A binder for this site on a bacterial ASCH domain-containing protein has to reconcile two kinds of chemistry. Hydrophobic side chains, which favor burial, lie among charged groups and exposed loop backbone, which need polar partners once water is displaced. All the structures and binding effects described here are computed, and none has been measured.

Target sequence: MKGLLIKSPWIDLILNARKTWEIRGSNTKKRGKIALIKSGSGMVFGEVNIKDSKELSLEEYQVSREFHGIDSEYSSELPYKKTYAWVLEEPKLYEEPIPYKHPMGAVIWVDLEKQKNT

Starting minibinder, 71 residues: QAEEGAEAEDEDSEESKQRFINIVKRLYRENPGKYGSFKGIYDYMEKNYGPAYAENREMSIRAIVEELKAQ

Predicted starting complex, target first:
């Protein structure tokens, strides 16, 4: 299972079912269950499924606050050169966060099944 | 989330990971007065590559520094 690093407050909104679109600057081909890692915490906080990844126009970004939680209505430009909504579903907040060892060089994704690089 | 870099695919390649690791190790070893700590390396990355670059690599910098201190 792969873990995705996400900052507060966005990870908290996802895990409490308040945010279903994660806005990123690149497409992803990953689908199904992923873990969510709170950036800077060293901990896995829960799980979610990736359902889809779709590129947004500026207009789509401006009218989709209810999904991504960003105050985008009056934005004059997209946050990235190409802007994607990673569509999430079935969030599960863990009762207790789970520590993990961060692999050297990992930036966006952590392979939680490969903890051999100590 | 709006802070995610546009070149995310390249950032997770094995070449990019190793290049980044080598930069951190070089800084740590060659100037420990400035770069013998997480903060020194983080500030270097922020200044030279921008705040988003440094923030996205926070945990990676910590992991490398921790490994270097254990040696």
């Amino acid at each position: 299972m792969k873990g995705l690093l996400i900052k507060s407050p966005w990870i908290d909104l996802i895990l409490n079912a308040r945010k279903t679109w994660e806005i990123r600057g690149s497409n992803t081909k990953k689908r199904g269950k992923i873990a969510l890692i709170k950036s800077g915490s060293g901990m896995v906080f829960g799980e979610v499924n990736i359902k889809d990844s779709k590129e947004l126009s500026l207009e789509e970004y401006q009218v989709s606050r209810e999904f991504h939680g960003i105050d985008s209505e009056y934005s004059s430009e997209l946050p990235y050169k190409k802007t994607y909504a990673w569509v999430l579903e079935e969030p599960k907040l863990y009762e207790e966060p789970i520590p993990y060892k961060h692999p050297m060089g990992a930036v966006i994704w952590v392979d939680l099944e490969k903890q051999k690089n100590t | 989330q709006a802070e995610e870099g546009a070149e995310a695919e390249d950032e997770d390649s094995e070449e990019s990971k190793q290049r980044f690791i080598n930069i951190v190790k070089r800084l740590y070893r060659e100037n420990p007065g400035k770069y013998g700590s997480f903060k020194g390396i983080y500030d270097y990355m922020e200044k030279n590559y921008g705040p988003a670059y440094a923030e996205n690599r926070e945990m990676s910098i910590r992991a490398i520094v921790e490994e270097l201190k254990a040696q």

In the starting model, the binder's fourth helix lies against the target loop running from His102 to Val107, assisted by Lys17 and Ile21 of its first helix. Binder Glu55 forms a salt bridge with target Lys7, while Gln1, at the tip of the binder's N-terminal loop, rests among target Trp10, Ile23 and Ile70. Each trial edits the best design so far, called the baseline, and is compared with it.

## Trial 1: E3A and E67F

With E3A and E67F, the binder is predicted to bind the target more tightly. In the N-terminal loop, Glu3 grazes target Lys7 and Tyr80, and Ala3 only Tyr80. On the fourth helix, Phe67 takes over the glutamate's contact with target Met104. An aromatic ring plausibly suits methionine better than a carboxylate does, but neither edit is tested alone. Elsewhere, binder Asn56 gains a hydrogen bond to target Lys7, and binder Gln1 loses one to Tyr80. Both edits enter the baseline.

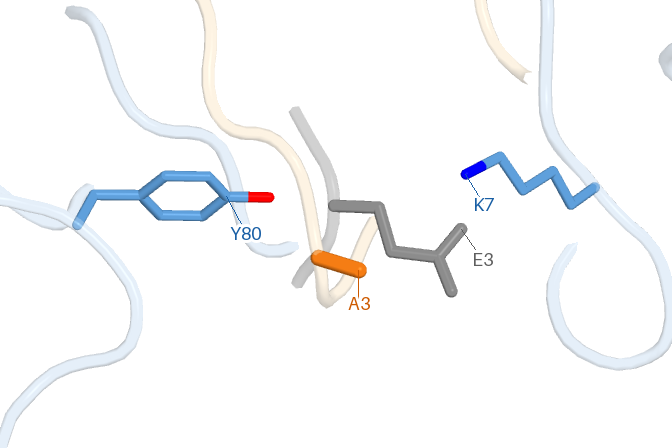
E3A beside target Lys7 and Tyr80, with the old side chain gray, the new one orange and target residues blue. Here and below, any dashes link polar atoms that lie close in one sampled model; the text goes by what most predictions agree on, which may be fewer bonds.

## Trial 2: A3W

Should A3W be made, predicted recognition of the target will continue essentially unaltered. Where Ala3 only brushes target Tyr80, Trp3 hydrogen-bonds to it through the binder's backbone, and neighboring Glu4 gains contact with target Lys7. Additional contacts evidently need not bring a net benefit. The baseline keeps Ala3.

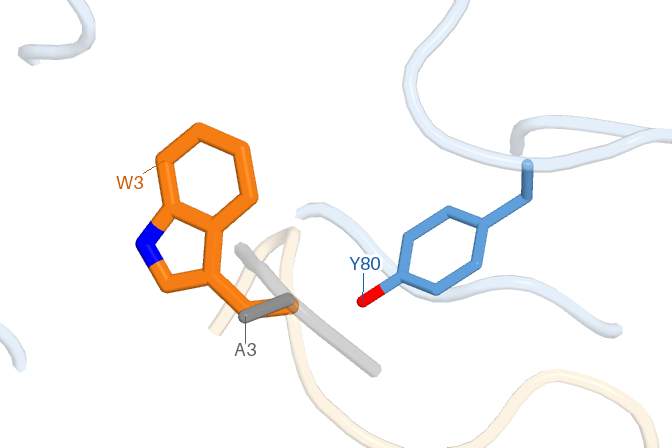
A3W with target Tyr80.

## Trial 3: E4W

The binder is altered by E4W, and its modelled grip stays about as it was. Glu4, in the N-terminal loop, only skims target Arg24 and Tyr80, and Trp4 finds no lasting partner. In this baseline there seems to be little contact to lose. Glu4 stays.

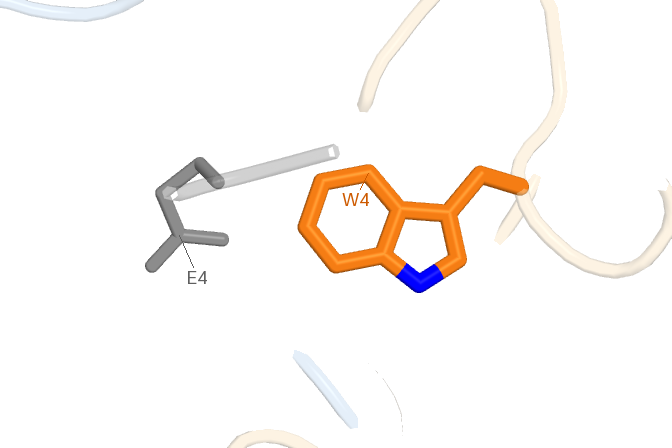
E4W, with the old binder laid onto the new pose and no target residue close enough to draw.

## Trial 4: A2W

If the binder takes on A2W, its engagement with the target is expected to be roughly preserved. Loop residue Ala2 lightly touches target Ile70 and Tyr80, and Trp2 makes similarly faint contact with target Trp10 and Ile70. The large ring apparently finds nowhere to bury itself, and the edit is set aside.

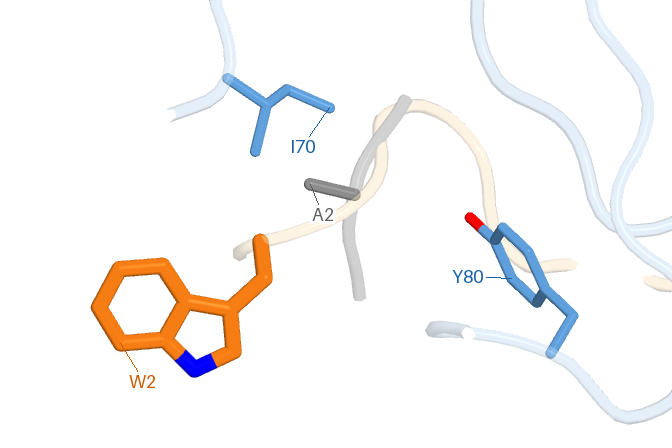
A2W with target Ile70 and Tyr80.

## Trial 5: I64L

With I64L, the binder appears in the prediction to bind less tightly. Ile64, on the fourth helix, lies against target Met104, but the variant cannot be placed reliably, so its contacts are unknown. Leucine has the same size and branches at a different carbon, suggesting that shape matters here. Ile64 is retained.

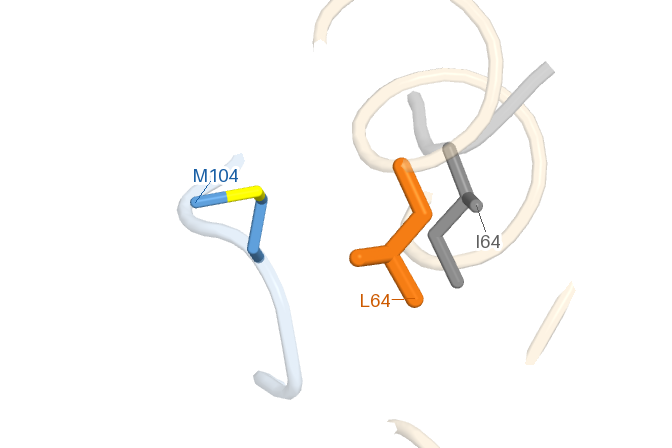
I64L with target Met104.

## Trial 6: M59Q and I64L

Should M59Q and I64L be made together, computed recognition will deteriorate. On the fourth helix, Met59 touches target Gly40 and His102, whereas the more polar Gln59 reaches only His102. Leu64 still meets target Met104, but binder Ala63 loses that contact, while binder Phe20 gains one with target Gly105. Because I64L is unfavorable alone, the loss cannot be assigned to glutamine. Neither edit is kept.

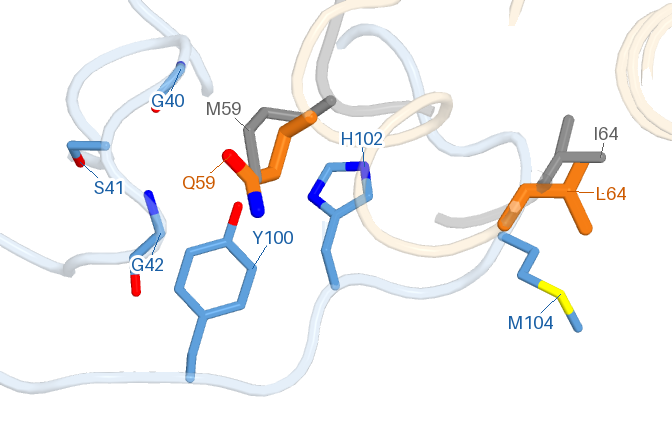
M59Q and I64L among target residues including Gly40, His102 and Met104.

## Trial 7: F67W

The binder is altered by F67W, and its predicted grip is thereby tightened. Both rings rest against target Met104, and the only other contact change is that binder Glu55 fits less closely against target Lys7. The contacts do not explain the gain. Trp67 joins the baseline.

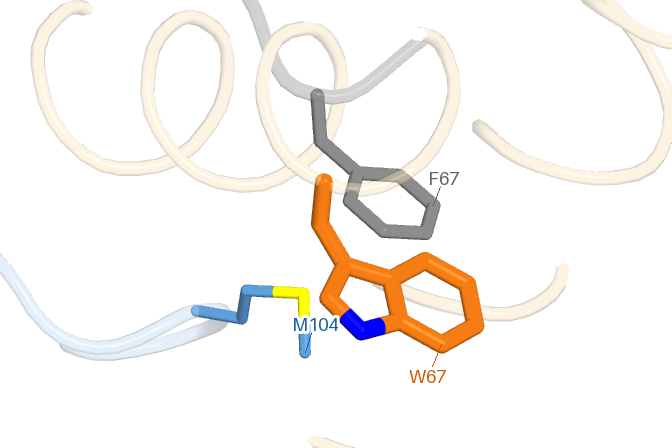
F67W with target Met104.

## Trial 8: S60N

If the binder takes on S60N, its modelled engagement is severely impaired. Ser60, on the fourth helix, sits against target Gly105 and hydrogen-bonds to its backbone. Glycine allows a very close approach, so the longer asparagine may not fit where a small hydroxyl does. This remains an inference, since the variant has no trustworthy bound model. The baseline keeps Ser60.

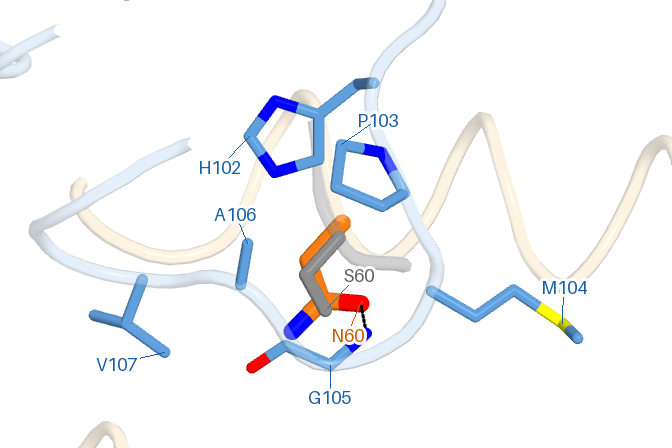
S60N beside the target loop from His102 to Val107.

## Trial 9: E11T

With E11T, the binder is computed to bind more tightly. Old and new residues alike, in the N-terminal loop, only graze target Val107 and Ile108. Elsewhere, binder Gln1 gains hydrogen bonds to target Tyr80 and the His68 backbone, and binder Glu4 settles against target Lys7. Threonine may help the loop arrange itself, or removing a charge near hydrophobic side chains may be favorable. Thr11 is carried forward.

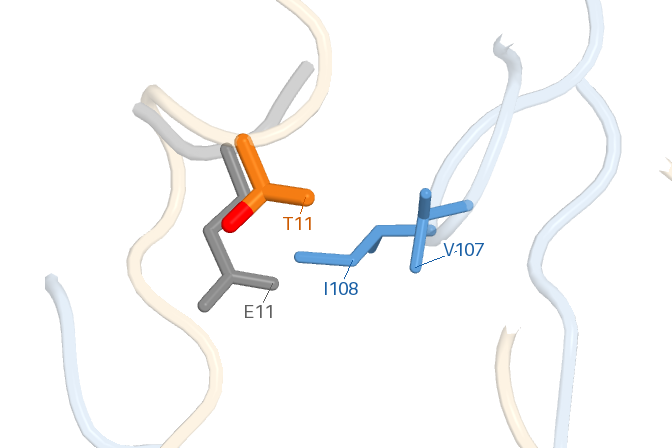
E11T with target Val107 and Ile108.

## Trial 10: E55P and R57A

Should E55P and R57A be made, recognition is predicted to deteriorate sharply. In the baseline's fourth helix, Glu55 pairs with the opposite charge of target Lys7, and Arg57 leans on target Val107. The variant yields no dependable placement. Proline removes the charge and constrains the backbone, while alanine removes most of arginine's contact surface, so either or both could be responsible. The baseline is unchanged.

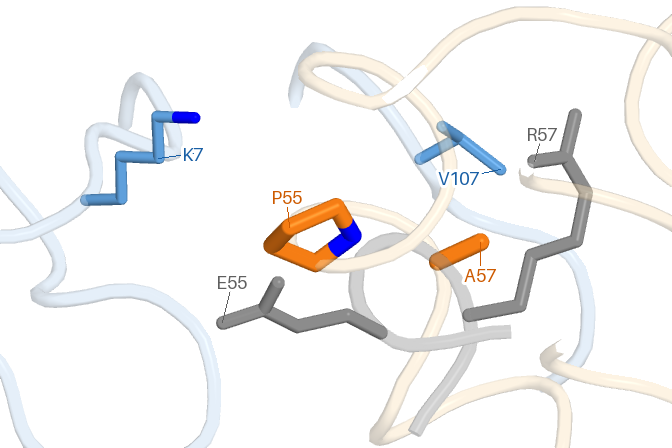
E55P and R57A with target Lys7 and Val107.

## Trial 11: N56F

The binder is altered by N56F, and its computed grip is greatly loosened. Asn56, on the fourth helix, hydrogen-bonds to target Lys7. Phenylalanine has no oxygen to accept that bond and adds considerable bulk. Either could explain the loss, although how the variant would sit is uncertain. Asn56 remains.

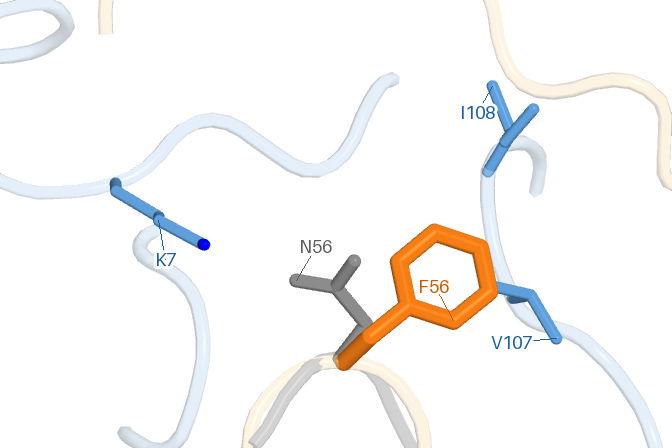
N56F laid onto the earlier design's pose, with target Lys7, Val107 and Ile108.

## Trial 12: A2S

If the binder takes on A2S, its engagement is expected to be enhanced. In this baseline Ala2 touches target Pro79, whereas Ser2 uses its backbone to hydrogen-bond to target Tyr80. Further along the loop, Glu4 gains hydrogen bonds to target Arg24 and Ser39, and Gly5 pairs backbone to backbone with target Gly25. In exchange, binder Gln1 loses contacts with target Glu22 and His68, and binder Asp12 loses a bond to Val107.

A small polar residue may let the loop settle in a way that alanine and tryptophan do not. Ser2 enters the baseline.

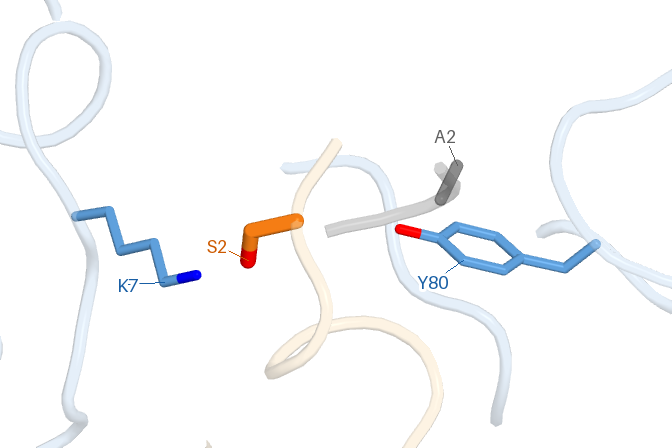
A2S with target Lys7 and Tyr80, the old binder laid onto the new pose.

## Trial 13: E4I and R57L

With E4I and R57L, the binder is predicted to bind far less tightly. Loop residue Glu4 now lies along target Leu5, Ile6 and Lys7 and hydrogen-bonds to Lys7, Arg24 and Ser39, while helical Arg57 contacts target Val107. No reliable arrangement emerges for the variant.

Isoleucine cannot reproduce glutamate's side-chain hydrogen bonds, so position 4 may have more to lose than it does in trial 3. However, Arg57 is also replaced in trial 10, with a similarly large loss, leaving the cause unresolved. Both edits are dropped.

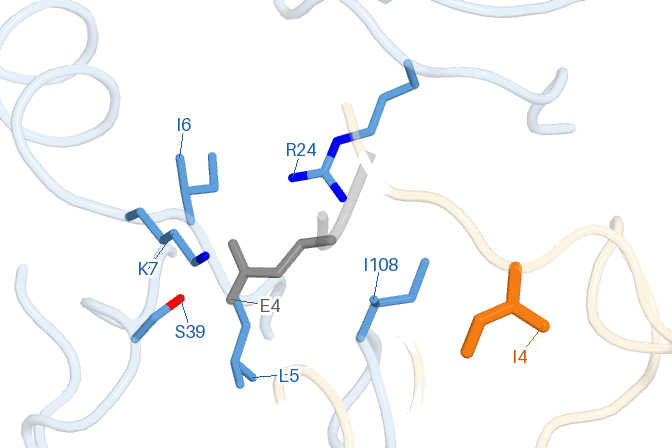
E4I laid onto the earlier design's pose, among target residues including Lys7, Arg24 and Ser39.

## Trial 14: E7N

Should E7N be made, modelled recognition will deteriorate. Binder Glu7, in the loop, lies against target Val107 and Ile108, and its backbone bonds to target Ser26. The shorter Asn7 contacts only Ser26. Binder Ala8 picks up contacts with target Ser26 and Ile108, and binder Gln1 trades a bond to Tyr80 for one to Glu22, but binder Glu4 loses its hold on target Lys7. Reduced reach may therefore rearrange the loop unfavorably. The baseline keeps Glu7.

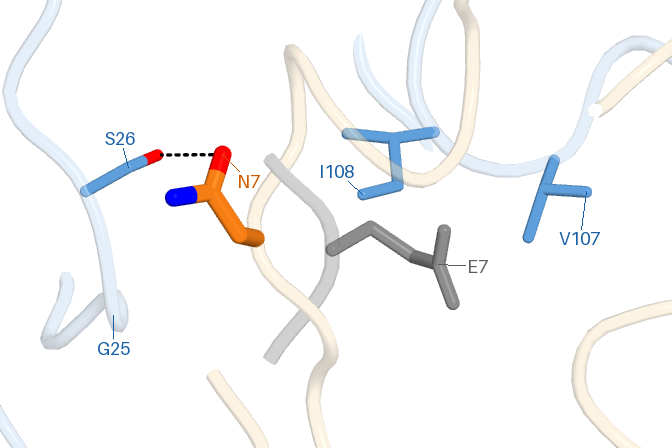
E7N with target Gly25, Ser26, Val107 and Ile108.

## Trial 15: E55T

The binder is altered by E55T, leaving its predicted grip much as it was. On the fourth helix, a hydrogen bond to target Lys7 replaces the salt bridge. The pose also shifts: binder Gln1 loses contacts with target Trp10, Ile70 and Tyr80, while binder Ser2 and Glu4 gain contacts with Tyr80 and Trp10, respectively. A neutral polar partner may suffice for the lysine, though the shift could mask a cost. Glu55 stays.

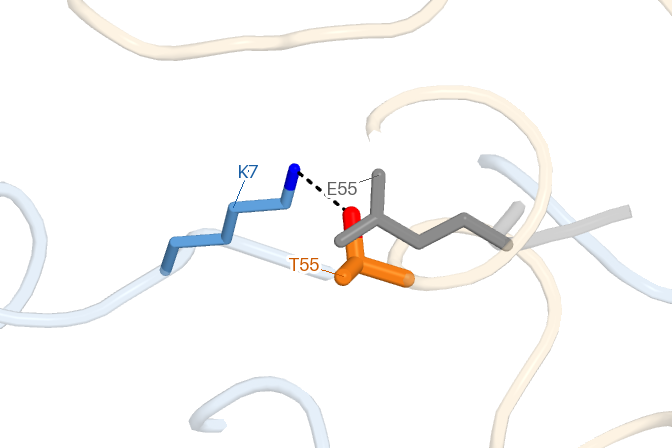
E55T with target Lys7.

## Trial 16: W67F

If the binder takes on W67F, its computed engagement is enhanced. Either ring meets target Met104 from the fourth helix, and the contact changes lie in the N-terminal loop. There, Asp12 gains hydrogen bonds to the backbone of target Val107 and Ile108 but loses a salt bridge with target Lys2. Binder Gln1 exchanges a bond to target Tyr80 for one to Glu22, and binder Glu7 loses its bond to Ser26.

This reverses trial 7 in a baseline that now contains Ser2 and Thr11. That context, or variability in the predictions, may account for the disagreement, so neither ring is inherently preferred. Phe67 is kept.

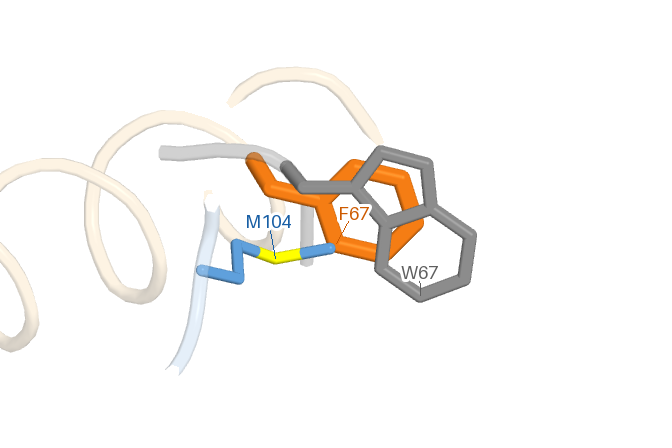
W67F with target Met104.

## What the predictions favor

The best design carries A2S, E3A, E11T and E67F, and its predicted binding is far better than that of the start, with a confidently modelled interface.

Final sequence: QSAEGAEAEDTDSEESKQRFINIVKRLYRENPGKYGSFKGIYDYMEKNYGPAYAENREMSIRAIVEFLKAQ

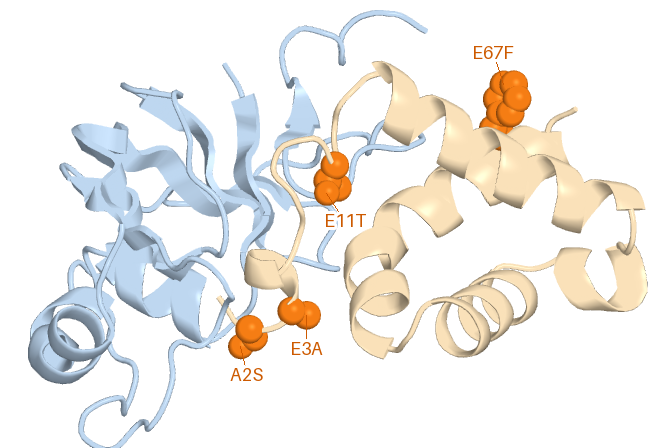
The final complex, with the target pale blue, the binder pale orange and side chains that differ from the start as orange spheres.

The predictions favor a hydrophobic cluster around target Met104, built from binder Ile21, Ala63, Ile64 and an aromatic residue at 67. Beside it, they favor the small hydroxyl of binder Ser60 against the backbone of target Gly105. Target Lys7 appears to want polar partners: asparagine at binder position 56, and glutamate or threonine at 55. The long side chains of binder Arg57 and Met59 are prudent to retain, although neither is edited alone.

In the binder's N-terminal loop, the favored pattern is serine at 2 and glutamate at 4 and 7, with Gln1, Gly5 and Asp12 adding hydrogen bonds to the target's backbone. Tryptophan at 2, 3 or 4 brings no predicted benefit. The changes to avoid are leucine at 64, asparagine at 7 and, above all, asparagine at 60, phenylalanine at 56, and the pairs E55P with R57A and E4I with R57L.